Interviewer: A lysine in a loop at the tail of the target meets framework and CDR side chains alike. The target is a DUF7662 domain-containing protein from Bacillaceae, and the binder is a nanobody, numbered sequentially.

Target: MPKISVYLPLSHYLEQQVSAGKSLVKLSFNEIENLIKGELPPTARNNRNWWANSYNEKSRQCSAWLDYNWIKEDVKLKEEYVVFRYKT

Starting nanobody: QVQLQESGGGLVQAGGSLRLSCAASGTLSNILFMGWYRQAPGKEREFVATINRRGGTAYADSVKGRFTISRDNAKNTVYLQMNSLKPEDTAVYYCAVEKAAGYDSDDIREYWGQGTQVTVSS

In silico complex, binder last:
């Protein structure tokens, strides 16, 4: 059963971007933390699998972008950013 | 691994309606999006509509309010209801599926149907 996601502000931000006509968005991990008003978990910062475009049984964080028609296109852990592309 | 079969195309008068269907078979785990694209002669293939795993939809501006995408999960089938059809909608319509290549993979695999012709007469 899904609960209210701490990542909903990321989803909202992505919705605003597509409404503004943007289909490619680069966000630093710090920018994401500012959006959610909290810290990304250590796994998000250290394991690219956290950002996978694939639902798994233990975690649903990808619903924050996939459910809103965005795909994670790239993640750079060392450079600390993620790239999202709108599904068109 | 994913096979797509479109149906429902044909000839229709302007203002009319058609419903396209796309049945998916094969290895259907990790499907992220199902959707429709179209291509008119001499033009690039263009996005029409998509539906995500949770039922959220997106449409090209040119079809908003006239076309509705939906799906039947029990049949692994996606539909495109096309109303108020215009001659400009004439094209071959392709069903597409995007799935994750695996649990931990960043790869997205695209699968395409053969297409179904839609012709709208004035």
């Amino acid at each position: 059963m899904p609960k209210i996601s701490v990542y909903l502000p990321l989803s909202h931000y992505l919705e605003q971007q597509v409404s503004a006509g943007k289909s490619l968005v680069k966000l630093s991990f710090n920018e994401i933390e500012n959006l959610i008003k909290g810290e990304l978990p250590p796994t998000a910062r250290n394991n690219r699998n956290w950002w996978a475009n694939s639902y798994n049984e233990k975690s649903r964080q990808c619903s924050a972008w996939l459910d809103y028609n965005w795909i994670k296109e790239d993640v750079k852990l060392k450079e600390e950013y993620v790239v999202f592309r709108y599904k068109t | 691994q994913v096979q797509l079969q479109e149906s429902g195309g044909g000839l229709v008068q302007a203002g009319g309606s058609l419903r396209l269907s796309c049945a998916a078979s094969g290895t259907l785990s990790n499907i992220l999006f199902m959707g429709w694209y179209r291509q008119a002669p001499g033009k690039e293939r263009e996005f029409v509509a998509t539906i995500n795993r949770r039922g959220g939809t997106a449409y090209a501006d040119s079809v908003k309010g006239r076309f509705t995408i939906s799906r039947d999960n029990a049949k692994n089938t996606v539909y495109l209801q096309m109303n108020s059809l215009k001659p400009e909608d004439t094209a071959v319509y392709y069903c597409a599926v995007e799935k994750a290549a695996g649990y931990d993979s960043d790869d997205i695999r695209e699968y395409w149907g053969q297409g179904t012709q839609v012709t709208v007469s004035s």

What surrounds that lysine?

Designer: The target's Lys87 lies against the binder's Phe33 and Thr50, hydrogen-bonds to Tyr37 and forms a salt bridge with Glu98. Nearby, CDR2 meets the target's Asp67 and Asn69. All structures here are computed, and the binding outcomes are judged from those models rather than measured.

Interviewer: Judge N30H+G56L+D106Y: does predicted binding drop?

Designer: Yes, sharply, and no reliable pose emerges. In the starting design, the binder's Asn30 and Gly56 only graze the target, while Asp106 in CDR3 pairs with the target's Arg48 and Lys72. Lost charge or added bulk could be responsible, but the mutations can't be separated.

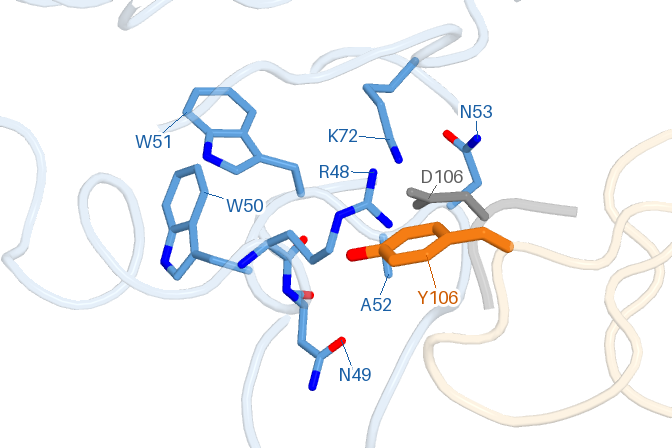
D106Y laid onto the earlier pose near target Arg48 and Lys72, with the old side chain gray, the new one orange and target residues blue. The close-ups each come from a single predicted structure, whose polar contacts are dashed; the description keeps to bonds found in a majority of the models.

Interviewer: How would you characterise the impact of F33Q on the bound state?

Designer: It is predicted to be greatly destabilised, with no convincing placement. Phe33 in CDR1 nestles among the target's Leu66, Asn69, Ile71 and Lys87. A flexible, polar glutamine probably can't replace a ring against those aliphatic surfaces.

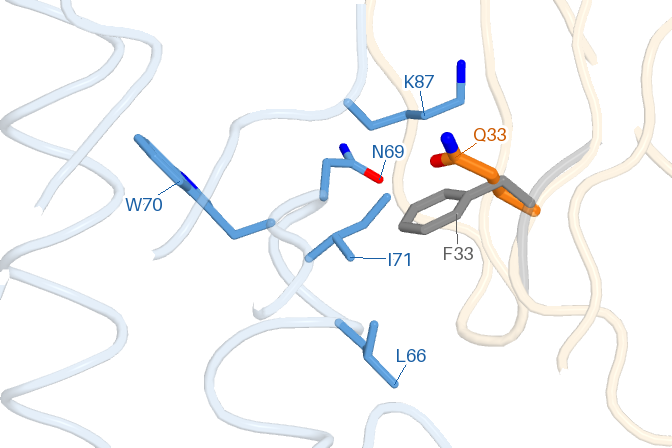
F33Q laid onto the earlier pose near target Leu66, Asn69, Ile71 and Lys87.

Interviewer: Does A58S enhance predicted binding?

Designer: Yes, it does. Ala58 in CDR2 only brushes the target's Asn69 and Tyr86, whereas serine rests against Tyr86 and hydrogen-bonds to it. The small hydroxyl seems to repay a lost contact between the binder's Leu32 and the target's Leu66. This becomes the template, the design that further mutations are made on and compared with.

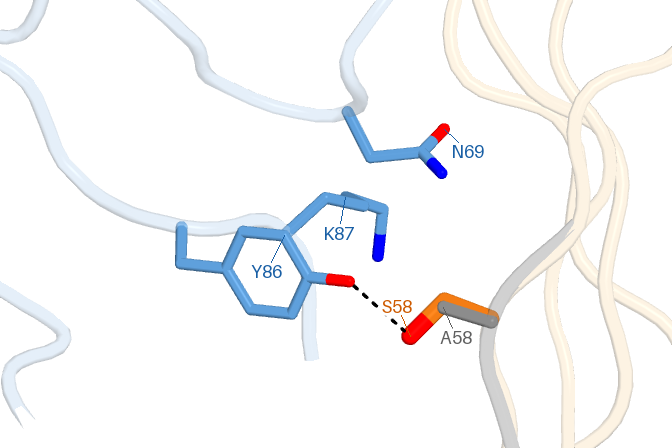
A58S with target Asn69, Tyr86 and Lys87.

Interviewer: Does modelled binding drop with R54V+Y103D?

Designer: No, it climbs, and both mutations join the template. In CDR2, valine keeps the contact Arg54 makes with the target's Asp67. In CDR3, Tyr103 hardly reaches the target's Ser54, but Asp103 gains a backbone hydrogen bond to it. The smaller residues may let the loops settle closer, though neither can take sole credit.

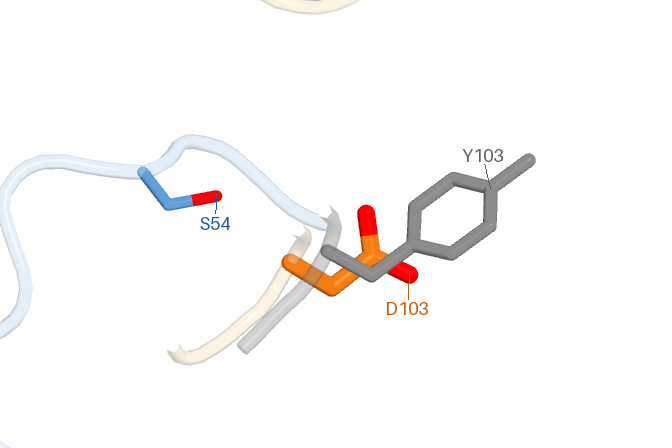
Y103D with target Ser54.

Interviewer: What does R53K+E98K do to the bound state?

Designer: It is heavily destabilised in the prediction, which finds no dependable pose. The binder's Arg53 normally leans on the target's Tyr55, and Glu98 pairs with Lys87. Putting lysine opposite lysine would turn attraction into repulsion, though R53K may also contribute.

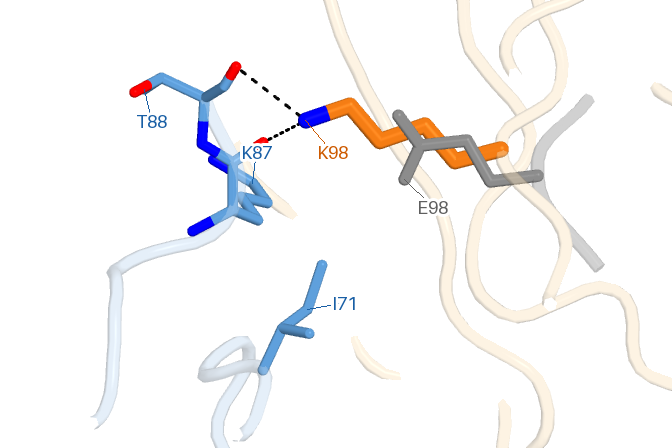
E98K with target Ile71, Lys87 and Thr88.

Interviewer: Is S58T+D103Y+D107E expected to enhance binding?

Designer: No, predicted binding is about unaltered. Ser58 touches the target only lightly in this template, while threonine hydrogen-bonds to its Asn69 and Tyr86. Tyr103 trades the backbone bond to Ser54 for contact with the target's Asn56, and position 107 stays unengaged. The binder's Asn52 also loses packing against Asp67. Gains and losses may cancel, and the template stays.

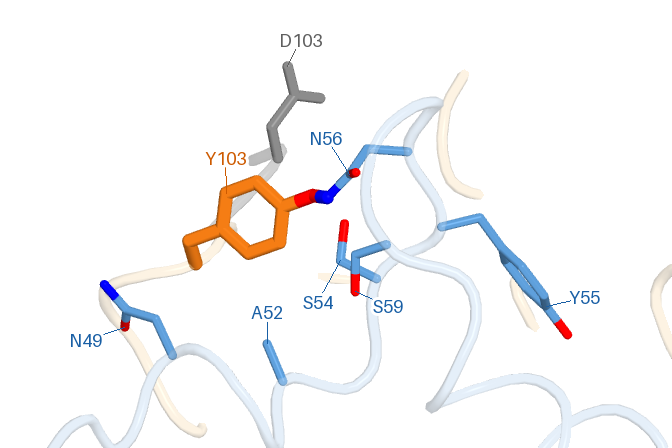
D103Y near target Ser54 and Asn56, with the old binder laid onto the new pose.

Interviewer: Judge E98D: does predicted binding fall?

Designer: No, it rises. Glu98 in CDR3 both presses against the target's Lys87 and pairs with its charge, while aspartate keeps only the salt bridge. A shorter acid may hold the charge in place with less crowding, although the contacts don't establish that. Asp98 enters the template.

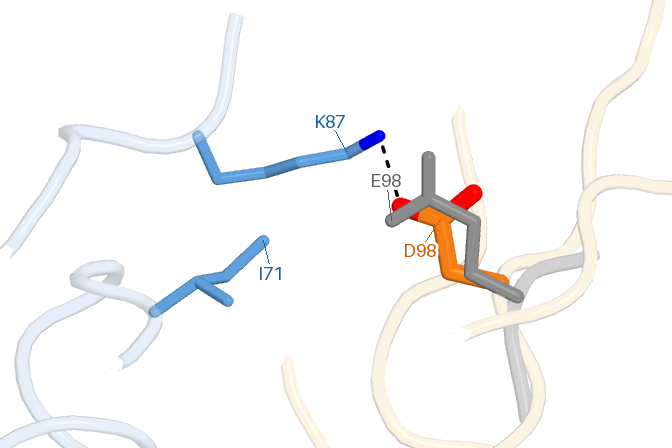
E98D with target Ile71 and Lys87.

Interviewer: How does D107E alone affect the bound state?

Designer: The modelled bound state is essentially unaltered. Neither acid at this CDR3 position keeps contact with the target, so the extra length has nothing to reach. Asp107 stays.

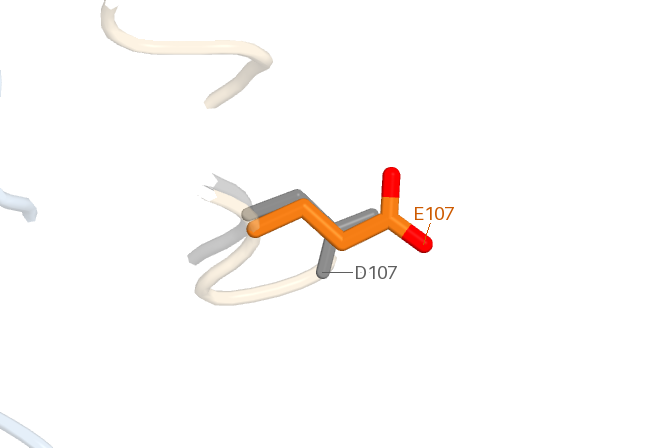
D107E, with no target residue close enough to draw.

Interviewer: Does R109I enhance computed binding?

Designer: No, it stays about level. Neither arginine nor isoleucine engages the target from this part of CDR3, which probably explains why swapping charge for a hydrophobic group matters so little. Arg109 remains.

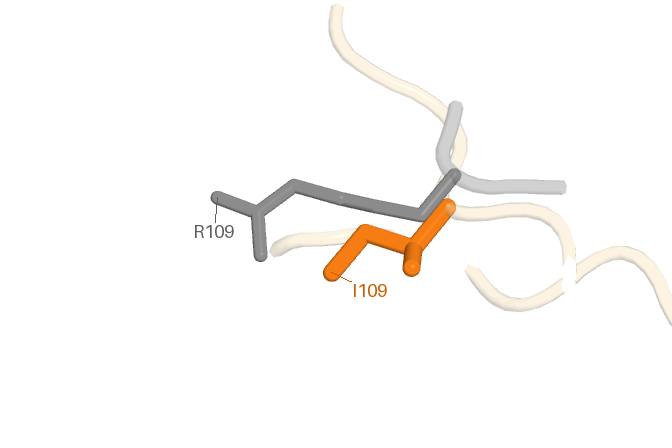
R109I, with no target residue near enough to show.

Interviewer: Does predicted binding drop with N52W+D98V?

Designer: Yes, steeply, and the model can't place the binder with confidence. Asn52 in CDR2 hydrogen-bonds to the target's Asn69 and the backbone of Asp67, a close arrangement that a bulky indole is unlikely to reproduce. Valine also removes the charge facing Lys87. Either could be enough.

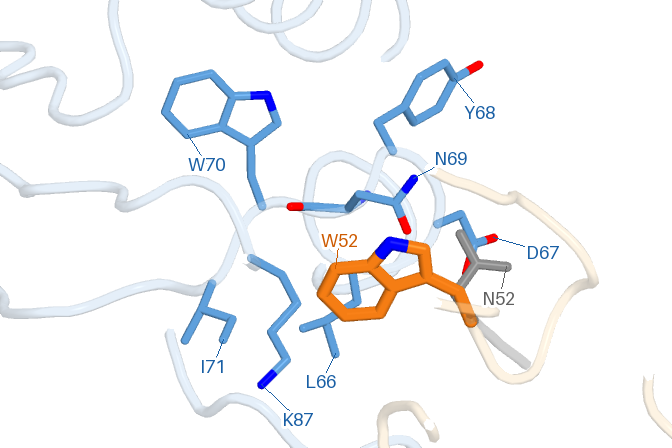
N52W laid onto the earlier pose near target Leu66, Asp67 and Asn69.

Interviewer: How would you characterise the bound state with R53K+V54G?

Designer: It is predicted to be much less stable, and the pose moves. In this template the binder's Arg53 hydrogen-bonds to Tyr55 and pairs with Asp67, despite the target's Arg60 nearby. Lysine keeps only packing against Tyr55, and glycine nearly gives up Val54's contact with Asp67. The binder's Ser58 and Ala100 lose packing too. Together, the mutations seem to loosen CDR2's hold.

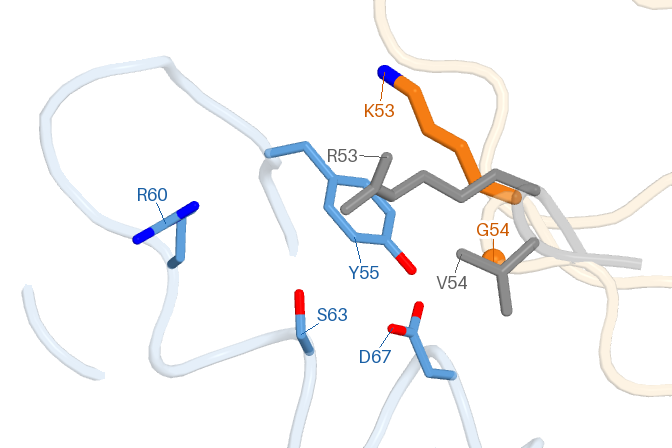
R53K+V54G with target Tyr55, Arg60, Ser63 and Asp67.

Interviewer: Does G56R+D104S+S105I enhance predicted binding?

Designer: Yes, and all three are carried forward. Gly56 in CDR2 just skims the target's Asn69, whereas arginine lies against Tyr68 and hydrogen-bonds to the backbone of Asp67. The binder's Asn52 gains a bond to the backbone of Leu66. In CDR3, positions 104 and 105 give up contact with the target's Asn49 and slight touches on Ala52 and Asn53. Arg56 looks the likeliest contributor, but it isn't isolated here.

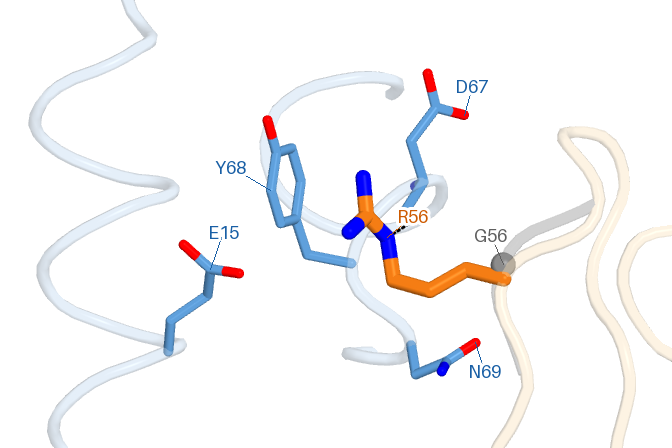
G56R with target Glu15, Asp67, Tyr68 and Asn69.

Interviewer: Judge D98G+A100Y: is binding expected to drop?

Designer: Yes, the predicted drop is large. Glycine abandons the salt bridge to Lys87, although the binder's Glu110 picks one up. Tyr100 spreads over the target's Ala52, Asn53 and Ser54, where alanine meets only Ser54. Meanwhile the binder's Phe33 loses Leu66 and Asn69, and Ser58 loses packing against Tyr86. The new contacts apparently can't make up for a disturbed centre.

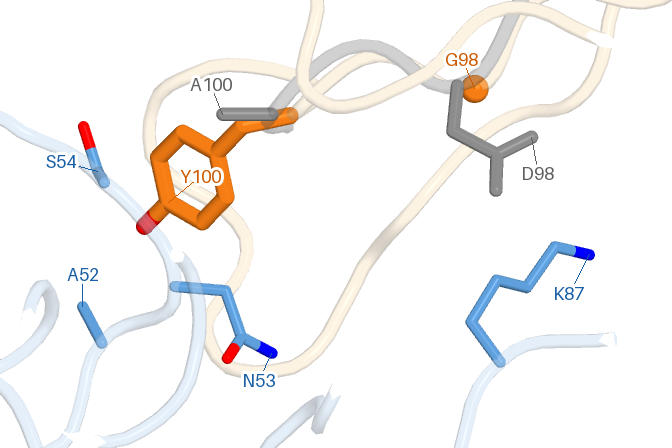
D98G+A100Y with target Ala52, Asn53, Ser54 and Lys87.

Interviewer: What is the impact of D106S on the bound state?

Designer: It is predicted to be about unaltered, so the template keeps Asp106. Serine forfeits the salt bridges to the target's Arg48 and Lys72 and makes no lasting contact. Perhaps those pairs barely repay the cost of shedding water. Lost charge alone therefore seems an unlikely explanation for the earlier variant containing D106Y.

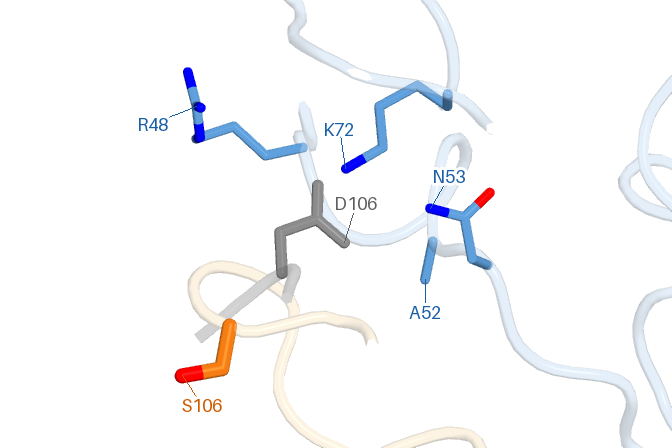
D106S with target Arg48, Ala52, Asn53 and Lys72.

Interviewer: Does R56G+D98E enhance modelled binding?

Designer: No, it reduces it greatly. Glycine gives up the arginine's contacts with the target's Tyr68 and the Asp67 backbone. Glu98 still pairs with Lys87, but the framework's Tyr37 loses its hold on the target's Thr88. Both sides of the interface appear weakened.

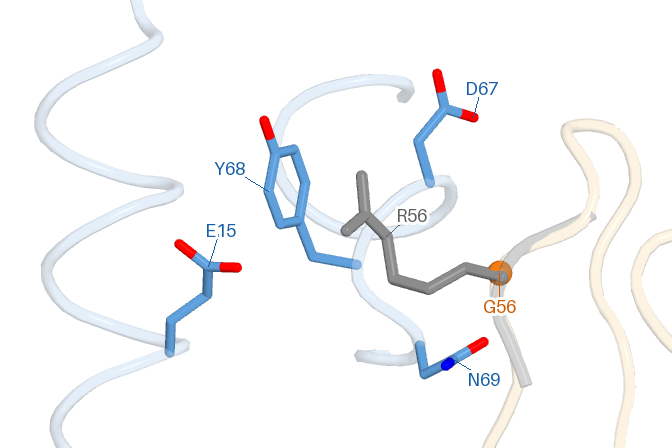
R56G with target Glu15, Asp67, Tyr68 and Asn69.

Interviewer: Does predicted binding drop with L32R?

Designer: Yes, severely, leaving no trustworthy pose. Leu32 in CDR1 sits against the target's Asn53, Tyr55 and Leu66. That partly hydrophobic patch offers no acid among those residues, so it probably suits a compact leucine better than a long, charged side chain.

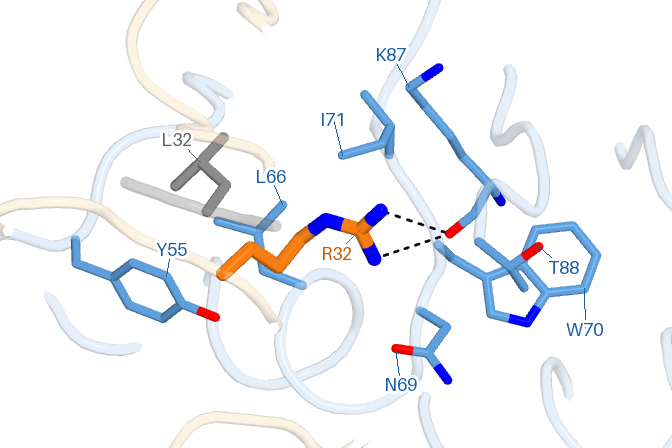
L32R with target Tyr55, Leu66, Asn69 and Ile71.

Interviewer: How does the bound state respond to R56G+S58V+S104D?

Designer: It is strongly destabilised in the model, and the placement is uncertain. Glycine removes the side chain lying against the target's Tyr68, and valine lacks the hydroxyl that Ser58 offers Tyr86. Ser104 has no stable contact to lose. I suspect the CDR2 mutations, without being able to divide the blame.

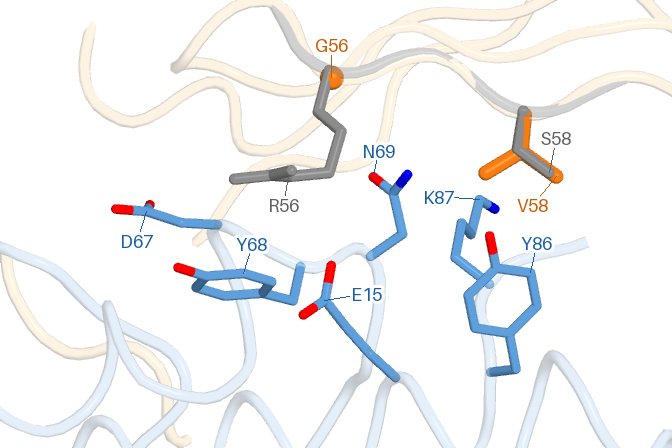
R56G+S58V laid onto the earlier pose near target Asp67, Tyr68, Asn69 and Tyr86.

Interviewer: Does N52H enhance predicted binding?

Designer: No, it reduces it substantially. Histidine keeps the bond to the target's Leu66 backbone and adds one to Tyr55, but loses asparagine's bonds to Asn69 and the Asp67 backbone. The binder's Phe33 also parts from Leu66, and Ser58 loses its bond to Tyr86. This spot seems to need the size and bonding geometry of the small amide.

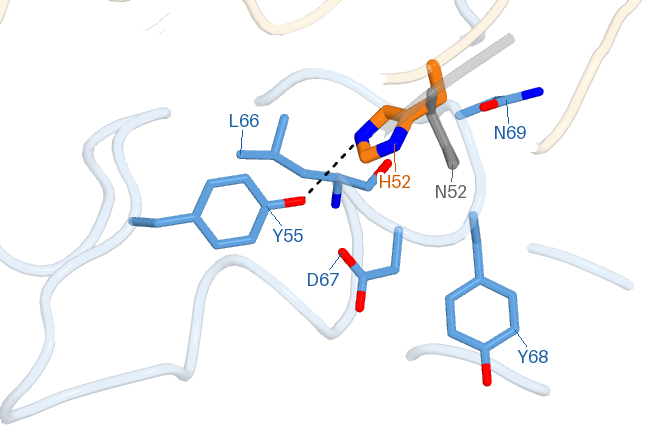
N52H with target Tyr55, Leu66, Asp67 and Asn69.

Interviewer: Judge D98E alone: does computed binding drop?

Designer: Yes, it drops. Glutamate keeps the salt bridge and adds packing against Lys87, yet the binder's Ser58 loses packing against Tyr86. That again suggests the shorter acid fits better. The fall is smaller than with R56G+D98E, which supports a contribution from Arg56.

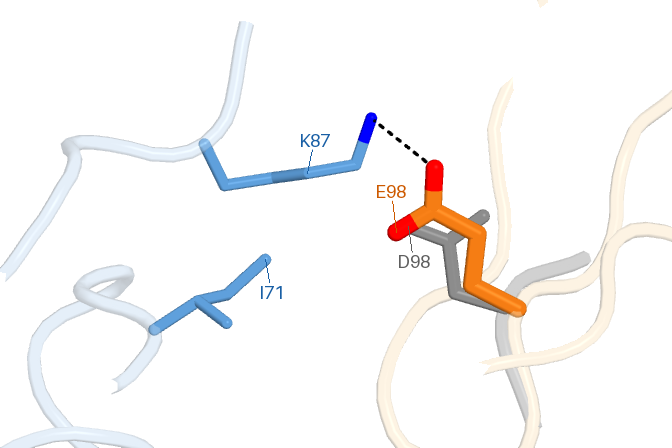
D98E with target Ile71 and Lys87.

Interviewer: Which design comes out best overall?

Designer: The template carrying R54V+G56R+A58S+E98D+Y103D+D104S+S105I. It is predicted to bind far better than the starting nanobody, with a confidently modelled interface.

Final nanobody: QVQLQESGGGLVQAGGSLRLSCAASGTLSNILFMGWYRQAPGKEREFVATINRVGRTSYADSVKGRFTISRDNAKNTVYLQMNSLKPEDTAVYYCAVDKAAGDSIDDIREYWGQGTQVTVSS

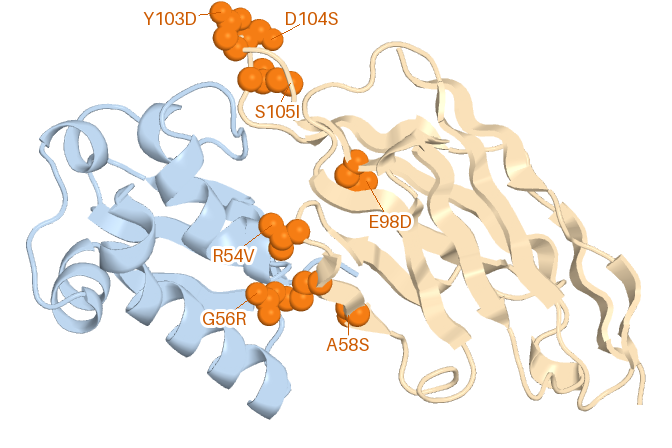
The final complex, with the target pale blue, the binder pale orange and side chains that differ from the start as orange spheres.

Interviewer: So what does this target want from a binder?

Designer: The predictions favor a hydrophobic centre bordered by well-placed polar groups. The binder's Leu32 and Phe33 cover the target's Tyr55, Leu66 and Ile71. A short acid at binder position 98 pairs with Lys87, while the framework's Tyr37 and Phe47 meet the target's tail.

In CDR2, they favor asparagine at 52 for Asn69 and the Leu66 and Asp67 backbones, arginine at 56 against Tyr68, and a small hydroxyl at 58 for Tyr86. Arg53 and Val54 look worth keeping, though that evidence comes from combined mutations. Positions 107 and 109 tolerate the swaps tried, and the salt bridges from 106 appear dispensable.

The models argue against polar or charged replacements at 32 and 33, rings at 52, a return to glycine at 56, and lengthening, removing or reversing the acid at 98.